Minibinder design against a bacterial UPF0033 domain-containing protein

The target is a UPF0033 domain-containing protein from bacteria.

Target sequence: MTENITPDETLDCRGLSCPMPMLKLKKALKSMAPGTVLEMMGTDPGTTNDIELGAKKQGGEYLGNKEAEGYISYYIRKS

Starting binder sequence: SNNWTPPEREREADRLMRIRDRLQRRIARLERLLAADPGDERVRRELMRLRRQDERPTRPLRRYLAMLNQ

A model of the two together, with the target as the first chain:
């Protein structure tokens, strides 16, 4: 589902725990231009649902995620 | 108690996030040291101390996130 998504910005949340990734996501989306795409990296798979729901509440469209070696990339478009 | 304006709450959250970011980097460093030497009691004690300190900024930040999600 997330094939060939090229992000405009990246947010590295690897190694961070709740609530830091969600707060950083909010700050990133707040400053992004509409239509741009953020790649958010995290290492806690238990937060995937929180990221999807939180992105929608914060003016983002959740595009999906992709597992990489040792982390997960989440892709969010600023609405 | 909670009569701050939205910009004031955001600035305080940013301050707490910086504190927590520093704490989590230190914690990660000690977790790596303890994984390499599980019997290192000095590292274990310091790690437990930092984890307790990390609770201080965590609770206000969780409240801030909950407020934003309303």
């Amino acid at each position: 589902m997330t094939e060939n998504i090229t992000p405009d910005e990246t947010l590295d949340c690897r190694g961070l725990s709740c609530p830091m990734p969600m707060l950083k996501l909010k700050k990133a989306l707040k400053s992004m231009a509409p239509g741009t795409v953020l790649e958010m990296m995290g290492t806690d798979p238990g937060t995937t649902n929180d990221i999807e729901l939180g992105a929608k509440k914060q003016g983002g469209e959740y595009l999906g995620n992709k597992e990489a070696e040792g982390y997960i990339s989440y892709y969010i478009r600023k609405s | 108690s909670n009569n701050w304006t939205p910009p004031e709450r955001e600035r305080e959250a940013d301050r707490l996030m910086r504190i927590r970011d520093r704490l989590q980097r230190r914690i990660a460093r000690l977790e790596r040291l303890l994984a390499a030497d599980p019997g290192d009691e000095r590292v274990r004690r310091e790690l437990m101390r930092l984890r307790r300190q990390d609770e201080r900024p965590t609770r206000p930040l969780r409240r801030y996130l909950a407020m934003l999600n309303q």

The structures and outcomes on this page all come from computation, not from measurement.

Mutant 1. Predicted binding of the target remains comparable after binder Leu68 is changed to Ile. Either side chain, on helix 2, rests against target Lys26, which suggests that this contact tolerates a differently branched hydrocarbon. The backbone of binder Asn69 gains a hydrogen bond to target Lys57, with no evident benefit. The starting design remains the current lead.

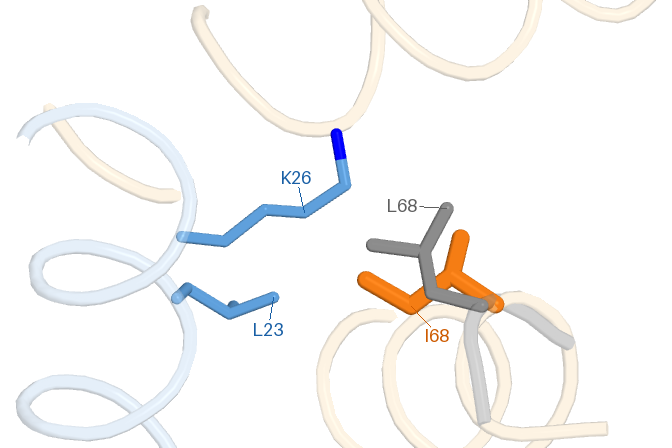
Binder Leu68 to Ile beside target Leu23 and Lys26, with the old side chain gray, the new one orange and the target's residues blue. Here and below, any dashes link polar atoms that lie close in one sampled model; the text follows the consensus of the predictions, so the two can differ.

Mutant 2. After Arg20 to Glu and Leu65 to Gln, the binder is predicted to bind far more loosely. In the current lead, Arg20 on helix 1 hydrogen bonds to target Ser17 and Cys18, while Leu65 on helix 2 covers target Met22 and Leu23. The mutant cannot be placed reliably on the target. A polar amide may suit that nonpolar patch poorly, but its effect cannot be separated from the charge reversal.

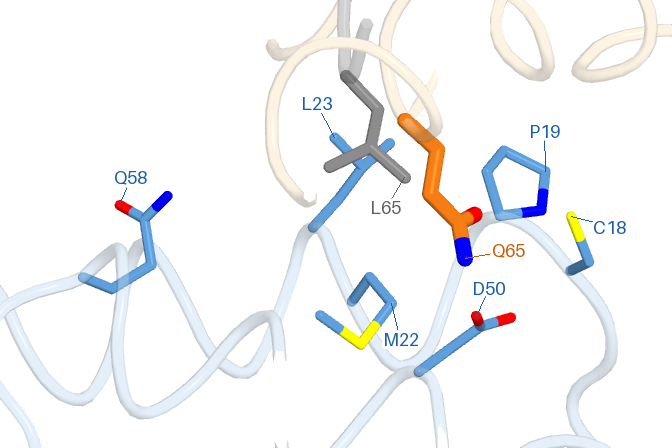
Binder Leu65 to Gln, with target residues including Pro19, Met22 and Leu23.

Mutant 3. With Asp14 to Gln in place, modelled binding is far weaker than for the current lead. Asp14, on helix 1, forms a salt bridge with target Lys27, and the mutant has no dependable bound arrangement. Gln can hydrogen bond but is neutral, so the negative charge probably matters here.

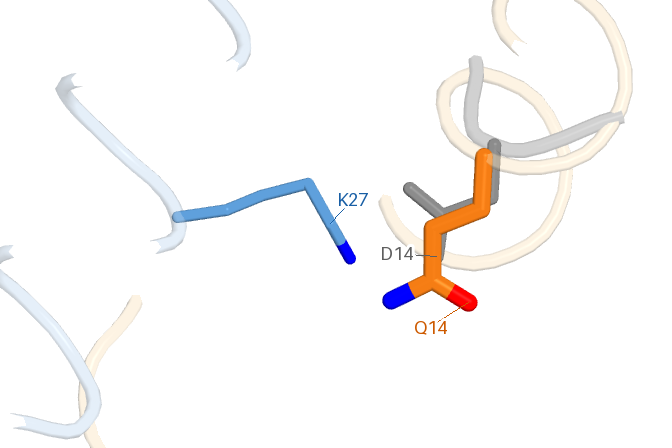
Binder Asp14 to Gln near target Lys27, with the mutant laid onto the earlier design's pose.

Mutant 4. Within the binder, the Asp21 to Glu replacement increases predicted affinity. Asp21, on helix 1, only grazes target Leu16, Met20 and Lys24, whereas Glu forms a salt bridge with that lysine. The extra methylene probably brings the same charge within reach. Although binder Arg20 loses a hydrogen bond to target Ser17, this mutant becomes the current lead.

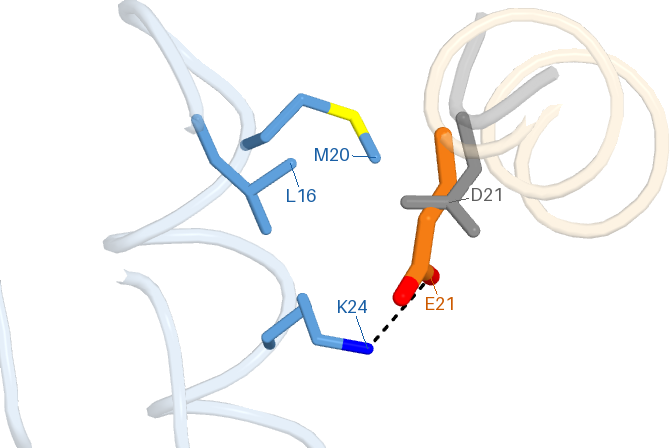
Binder Asp21 to Glu beside target Leu16, Met20 and Lys24.

Mutant 5. Computed binding deteriorates sharply after Met17 to Tyr and Thr58 to Asp. Met17, on helix 1, nestles among target Met20, Leu23, Lys24 and Lys27, while Thr58, on helix 2, brushes target Cys18 and Pro19. No convincing complex emerges. A rigid ring may crowd the first site, or a charge may be unwelcome at the second.

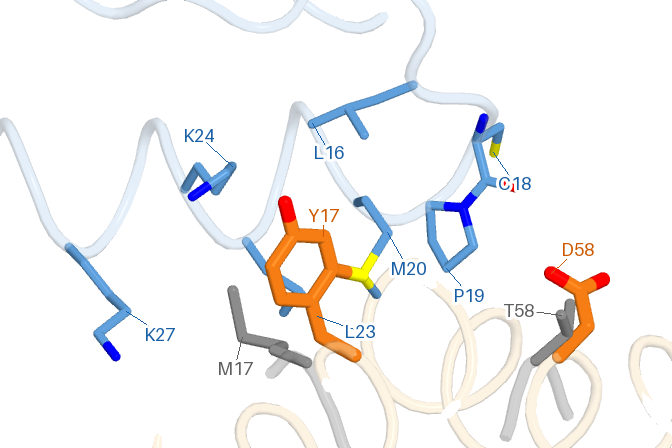
Binder Met17 to Tyr and Thr58 to Asp, with target residues including Cys18, Pro19, Met20 and Leu23.

Mutant 6. After Arg20 to Ser, the binder is expected to bind tighter. Arg20 hydrogen bonds to the backbone of target Ser17 and Cys18 and lies against target Met20, which Ser only skims. Binder Leu61 also loses contact with target Pro19. However, binder Arg25 now hydrogen bonds to the backbone of target Asp12 and Arg14 and leans on target Leu16. The smaller residue may let helix 1 settle differently against this stretch of the target. Ser20 joins Glu21 in the current lead.

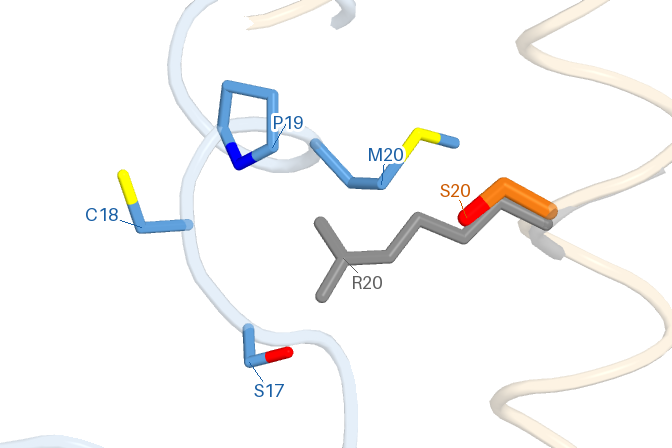
Binder Arg20 to Ser beside target Ser17, Cys18, Pro19 and Met20.

Mutant 7. With Leu61 to Phe and Leu68 to Tyr in place, predicted binding is much weaker than for the current lead. These helix 2 leucines touch target Leu23 and Lys26, respectively, and the mutant's position on the target is uncertain. An aromatic ring may be too bulky at either site, but this pair does not show which.

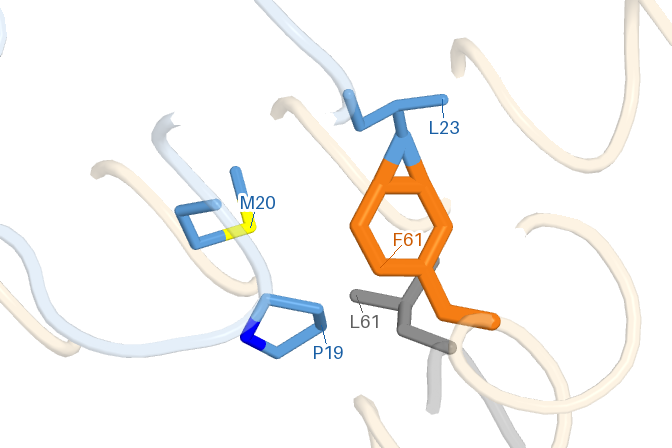
Binder Leu61 to Phe beside target Pro19, Met20 and Leu23.

Mutant 8. Together, Leu33 to Gln and Leu68 to Ile leave the binder's computed affinity essentially unaltered. Position 33, on helix 1, makes no lasting target contact as either residue, and Ile68 keeps the contact with target Lys26. The interface appears undisturbed, and neither replacement is carried forward.

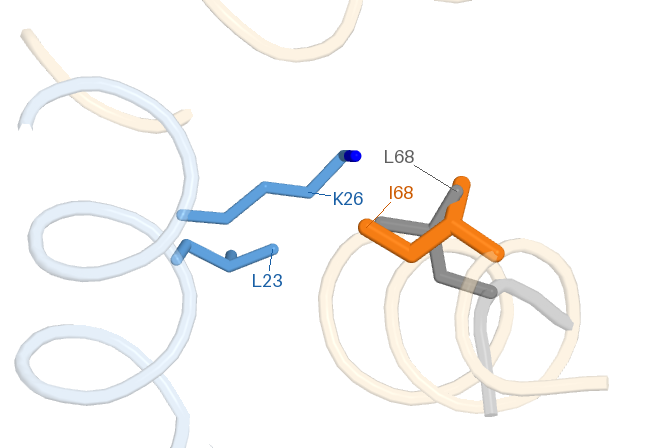
Binder Leu68 to Ile with target Leu23 and Lys26.

Mutant 9. Modelled binding remains comparable after Leu68 to Ile alone is made in the current lead. Ile again takes over the contact with target Lys26, so the two isomers seem interchangeable in this background too. Leu68 stays.

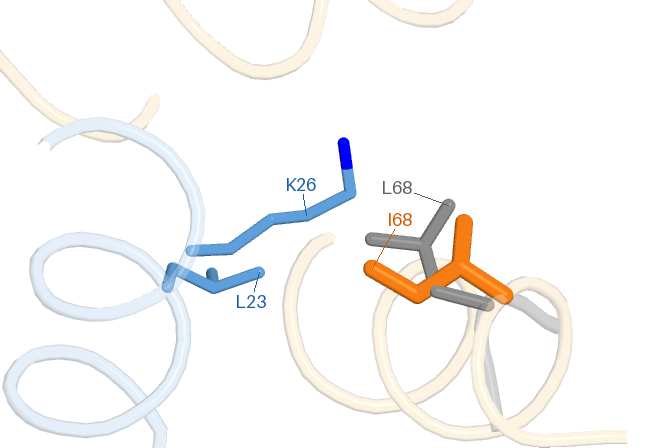
Target Leu23 and Lys26 near the binder's Leu68 to Ile replacement.

Mutant 10. After Leu65 to Ala and Asn69 to Tyr, both on helix 2, the binder is predicted to bind tighter. Ala65 keeps contact with target Leu23 but gives up target Met22. Where Asn69 scarcely reaches target Lys57, Tyr lies against target Met22, Gly54, Lys57 and Gln58 and hydrogen bonds to the Met22 backbone. Binder Glu10 gains a salt bridge with target Lys26, and the backbones of binder Leu68 and Gln70 gain hydrogen bonds to target Gln58 and Lys57, respectively. Ala may make room for the ring, though neither replacement is tested alone. Both enter the current lead.

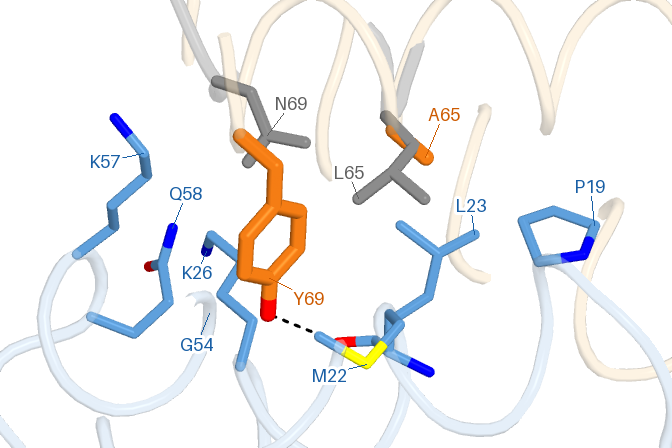
Binder Leu65 to Ala and Asn69 to Tyr, with target residues including Met22, Leu23, Gly54, Lys57 and Gln58.

Mutant 11. With Leu68 to Pro and Tyr69 to Asn in place, expected binding is far weaker than for the current lead. No trustworthy placement is found. Asn removes the ring that spans target Met22 and Gln58, while Pro, lacking a backbone NH, may distort the end of helix 2 beside target Lys26. Either could account for the loss.

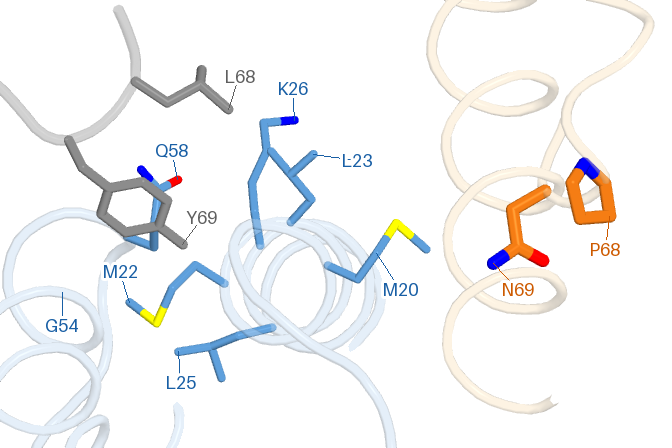
Binder Leu68 to Pro and Tyr69 to Asn near target Met22, Lys26 and Gln58, laid onto the earlier design's pose.

Mutant 12. Within the binder, Ser20 to Trp and Leu68 to Gln together greatly decrease predicted affinity. Trp reaches across target Leu16 and Met20, and Gln trades nonpolar contact with target Lys26 for a hydrogen bond. Binder Leu61 and Tyr69 also gain contacts, but binder Gln24 loses its hydrogen bonds to target Ser17, and binder Met17 parts from target Lys27. The new contacts appear to come at the expense of more useful ones, with neither replacement singled out.

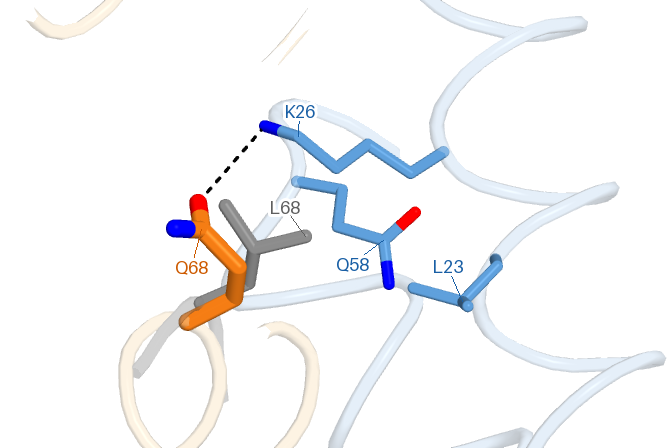
Binder Leu68 to Gln beside target Leu23, Lys26 and Gln58.

Mutant 13. Computed binding deteriorates severely after Glu21 to Met and Leu68 to Pro. The mutant has no well-defined position on the target. Met cannot keep the salt bridge with target Lys24, and Pro may disrupt the contacts with target Lys26 and Gln58. Both mutants with Pro68 fare badly, but each carries another plausible cause.

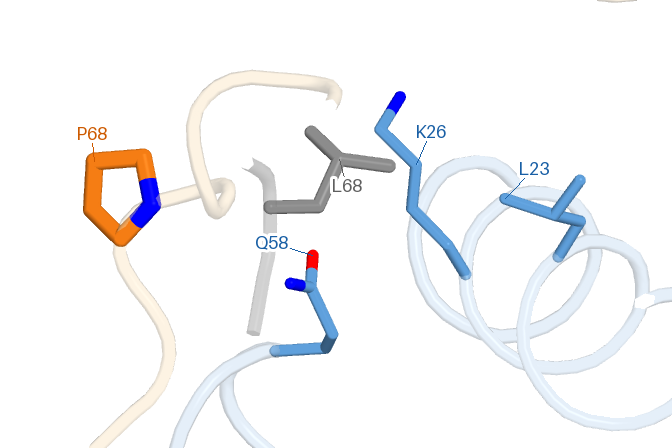
Binder Leu68 to Pro near target Leu23, Lys26 and Gln58, laid onto the earlier design's pose.

Mutant 14. After Tyr69 to Glu, the binder is expected to bind more loosely. The ring's contacts around target Met22 give way to a glancing touch on target Lys57. Binder Glu10, Gln24 and Leu68 also lose polar contacts with target Lys26, Ser17 and Gln58, respectively. Despite the nearby lysine, this site seems to favor a broad ring over a negative charge.

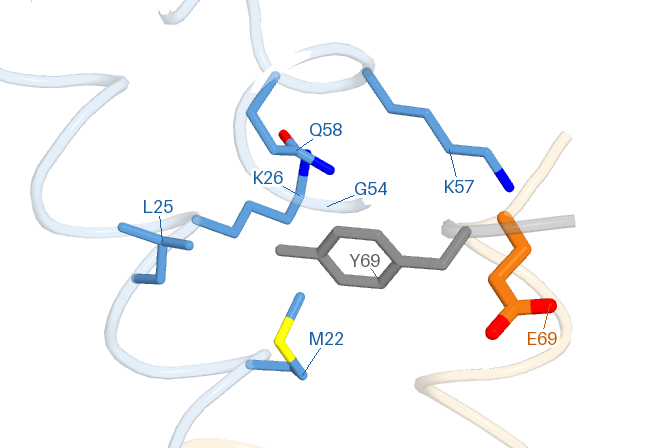
Binder Tyr69 to Glu, with target residues including Met22, Gly54, Lys57 and Gln58.

Mutant 15. With Gln24 to Ser in place, modelled binding is weaker than for the current lead. Gln24, on helix 1, hydrogen bonds to the side chain and backbone of target Ser17. Ser is probably too short to do so and merely brushes target Leu16. Neighboring binder Arg25 also loses its hydrogen bonds to target Asp12 and Arg14, suggesting that Gln24 helps hold it in position.

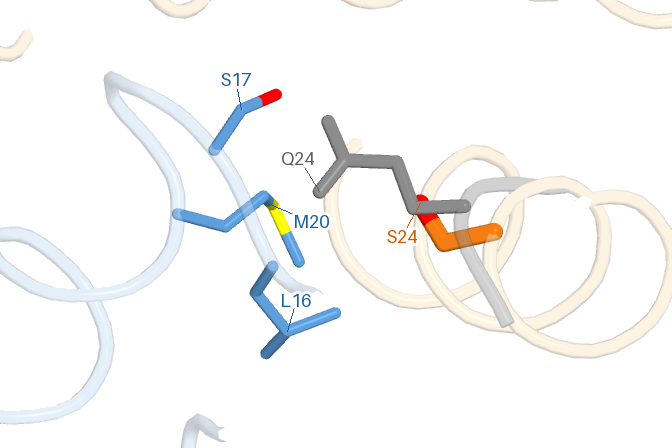
Binder Gln24 to Ser beside target Leu16, Ser17 and Met20.

Mutant 16. The Gln70 to Glu replacement does not appreciably alter the binder's predicted affinity. This terminal residue, just past helix 2, loses its backbone hydrogen bond to target Lys57 and forms no salt bridge in exchange. Binder Tyr69 also loses touch with that lysine, so these peripheral contacts seem to contribute little. Gln70 stays.

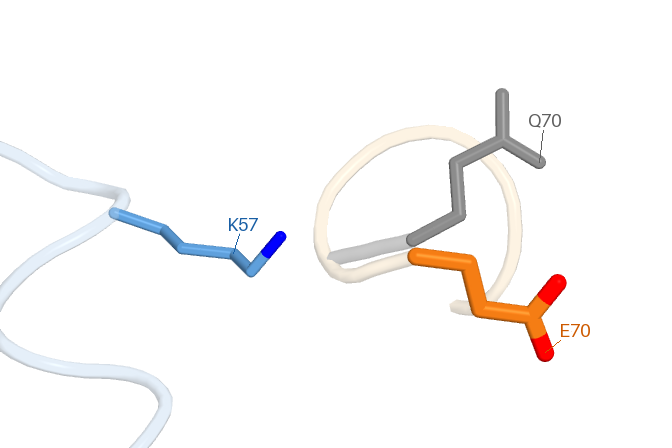
Binder Gln70 to Glu beside target Lys57.

Mutant 17. Predicted binding deteriorates greatly after Met17 to Lys. Met fits between target Met20, Leu23, Lys24 and Lys27, and the mutant yields no reliable complex. Lys is similarly long and flexible, but it would put a positive charge against nonpolar side chains and between target lysines, which probably explains the loss.

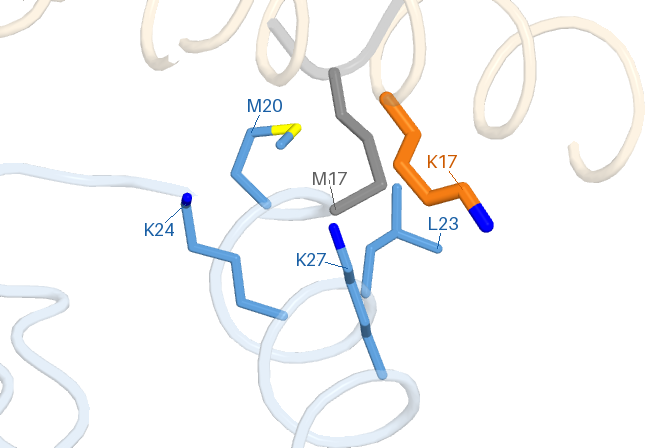
Binder Met17 to Lys among target Met20, Leu23, Lys24 and Lys27.

Mutant 18. After Leu61 to Tyr, the binder is expected to bind much more loosely. Leu61 sits against target Leu23, and with Tyr the bound arrangement becomes uncertain. Taken with mutant 7, which includes Phe here, this suggests that the site has too little room for an aromatic ring.

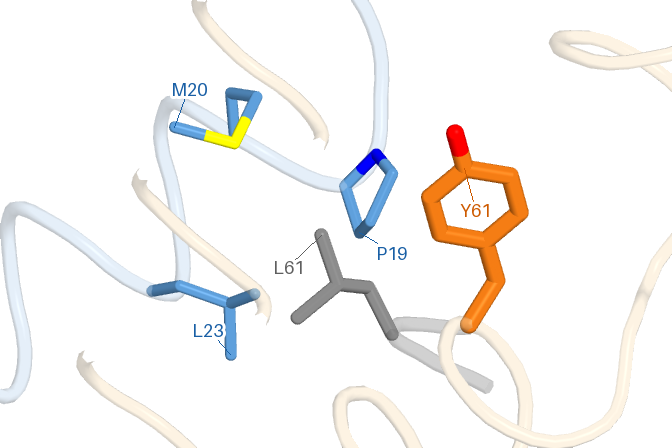
Binder Leu61 to Tyr beside target Pro19, Met20 and Leu23.

Mutant 19. With Glu21 to Val in place, computed binding is far weaker than for the current lead. Glu lies along target Met20 and pairs with target Lys24, which the short, uncharged Val hardly reaches. Hydrogen bonds from binder Arg25 to target Asp12 and from binder Leu68 to target Gln58 also disappear. As Asp also falls short of Glu, this position appears to need both length and charge.

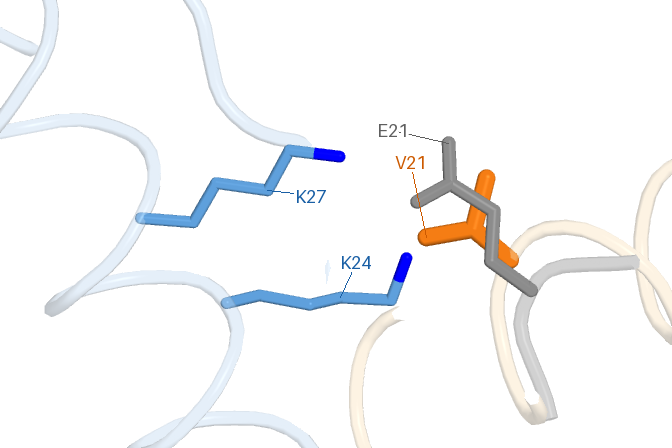
Binder Glu21 to Val near target Lys24 and Lys27, with the old binder laid onto the new pose.

The best design overall is mutant 10, which carries Arg20 to Ser, Asp21 to Glu, Leu65 to Ala and Asn69 to Tyr. It is predicted to bind far better than the starting design, and its interface is modelled with confidence.

Final binder sequence: SNNWTPPEREREADRLMRISERLQRRIARLERLLAADPGDERVRRELMRLRRQDERPTRPLRRYAAMLYQ

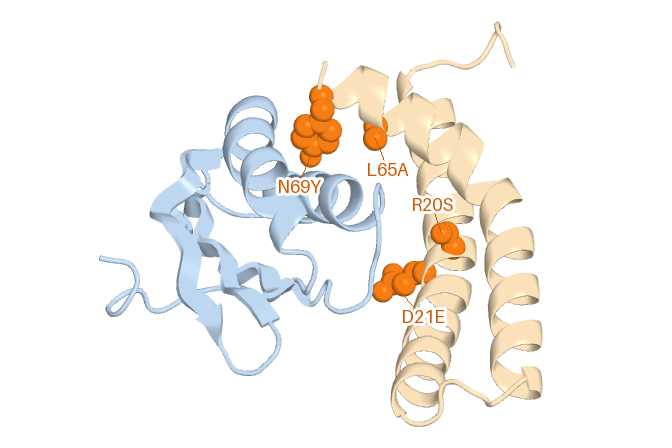
The whole final complex, with the target pale blue, the binder pale orange and the side chains that differ from the start as orange spheres.

Against this target, the predictions favor a binder with a nonpolar center bordered by acids. Binder Met17, Leu61, Tyr64 and Ala65 gather around target Leu23, with a flexible, uncharged side chain favored at 17 and an aliphatic one at 61. Binder Asp14 pairs with target Lys27, and binder position 21 needs the reach of Glu to pair with target Lys24. Binder Glu10 meets target Lys26 and Lys30, although neither it nor Tyr64 is tested by replacement.

At one edge, the predictions favor long polar side chains at binder Gln24 and Arg25, which hydrogen bond to target Ser17, Asp12 and Arg14, together with a small Ser at binder position 20. At the other, they favor binder Tyr69 alongside Ala65, with the ring between target Met22 and the helix bearing target Gly54 and Gln58. Binder position 68 accepts Leu or Ile, and position 70 accepts Gln or Glu.

Within the binder, the predictions argue against removing the acid at 14 or 21, placing a positive charge at 17 or a bulky ring at 61, shortening Gln24, and exchanging Tyr69 for an acid. Trp20 and Pro68 are also suspect, although they appear only alongside other replacements.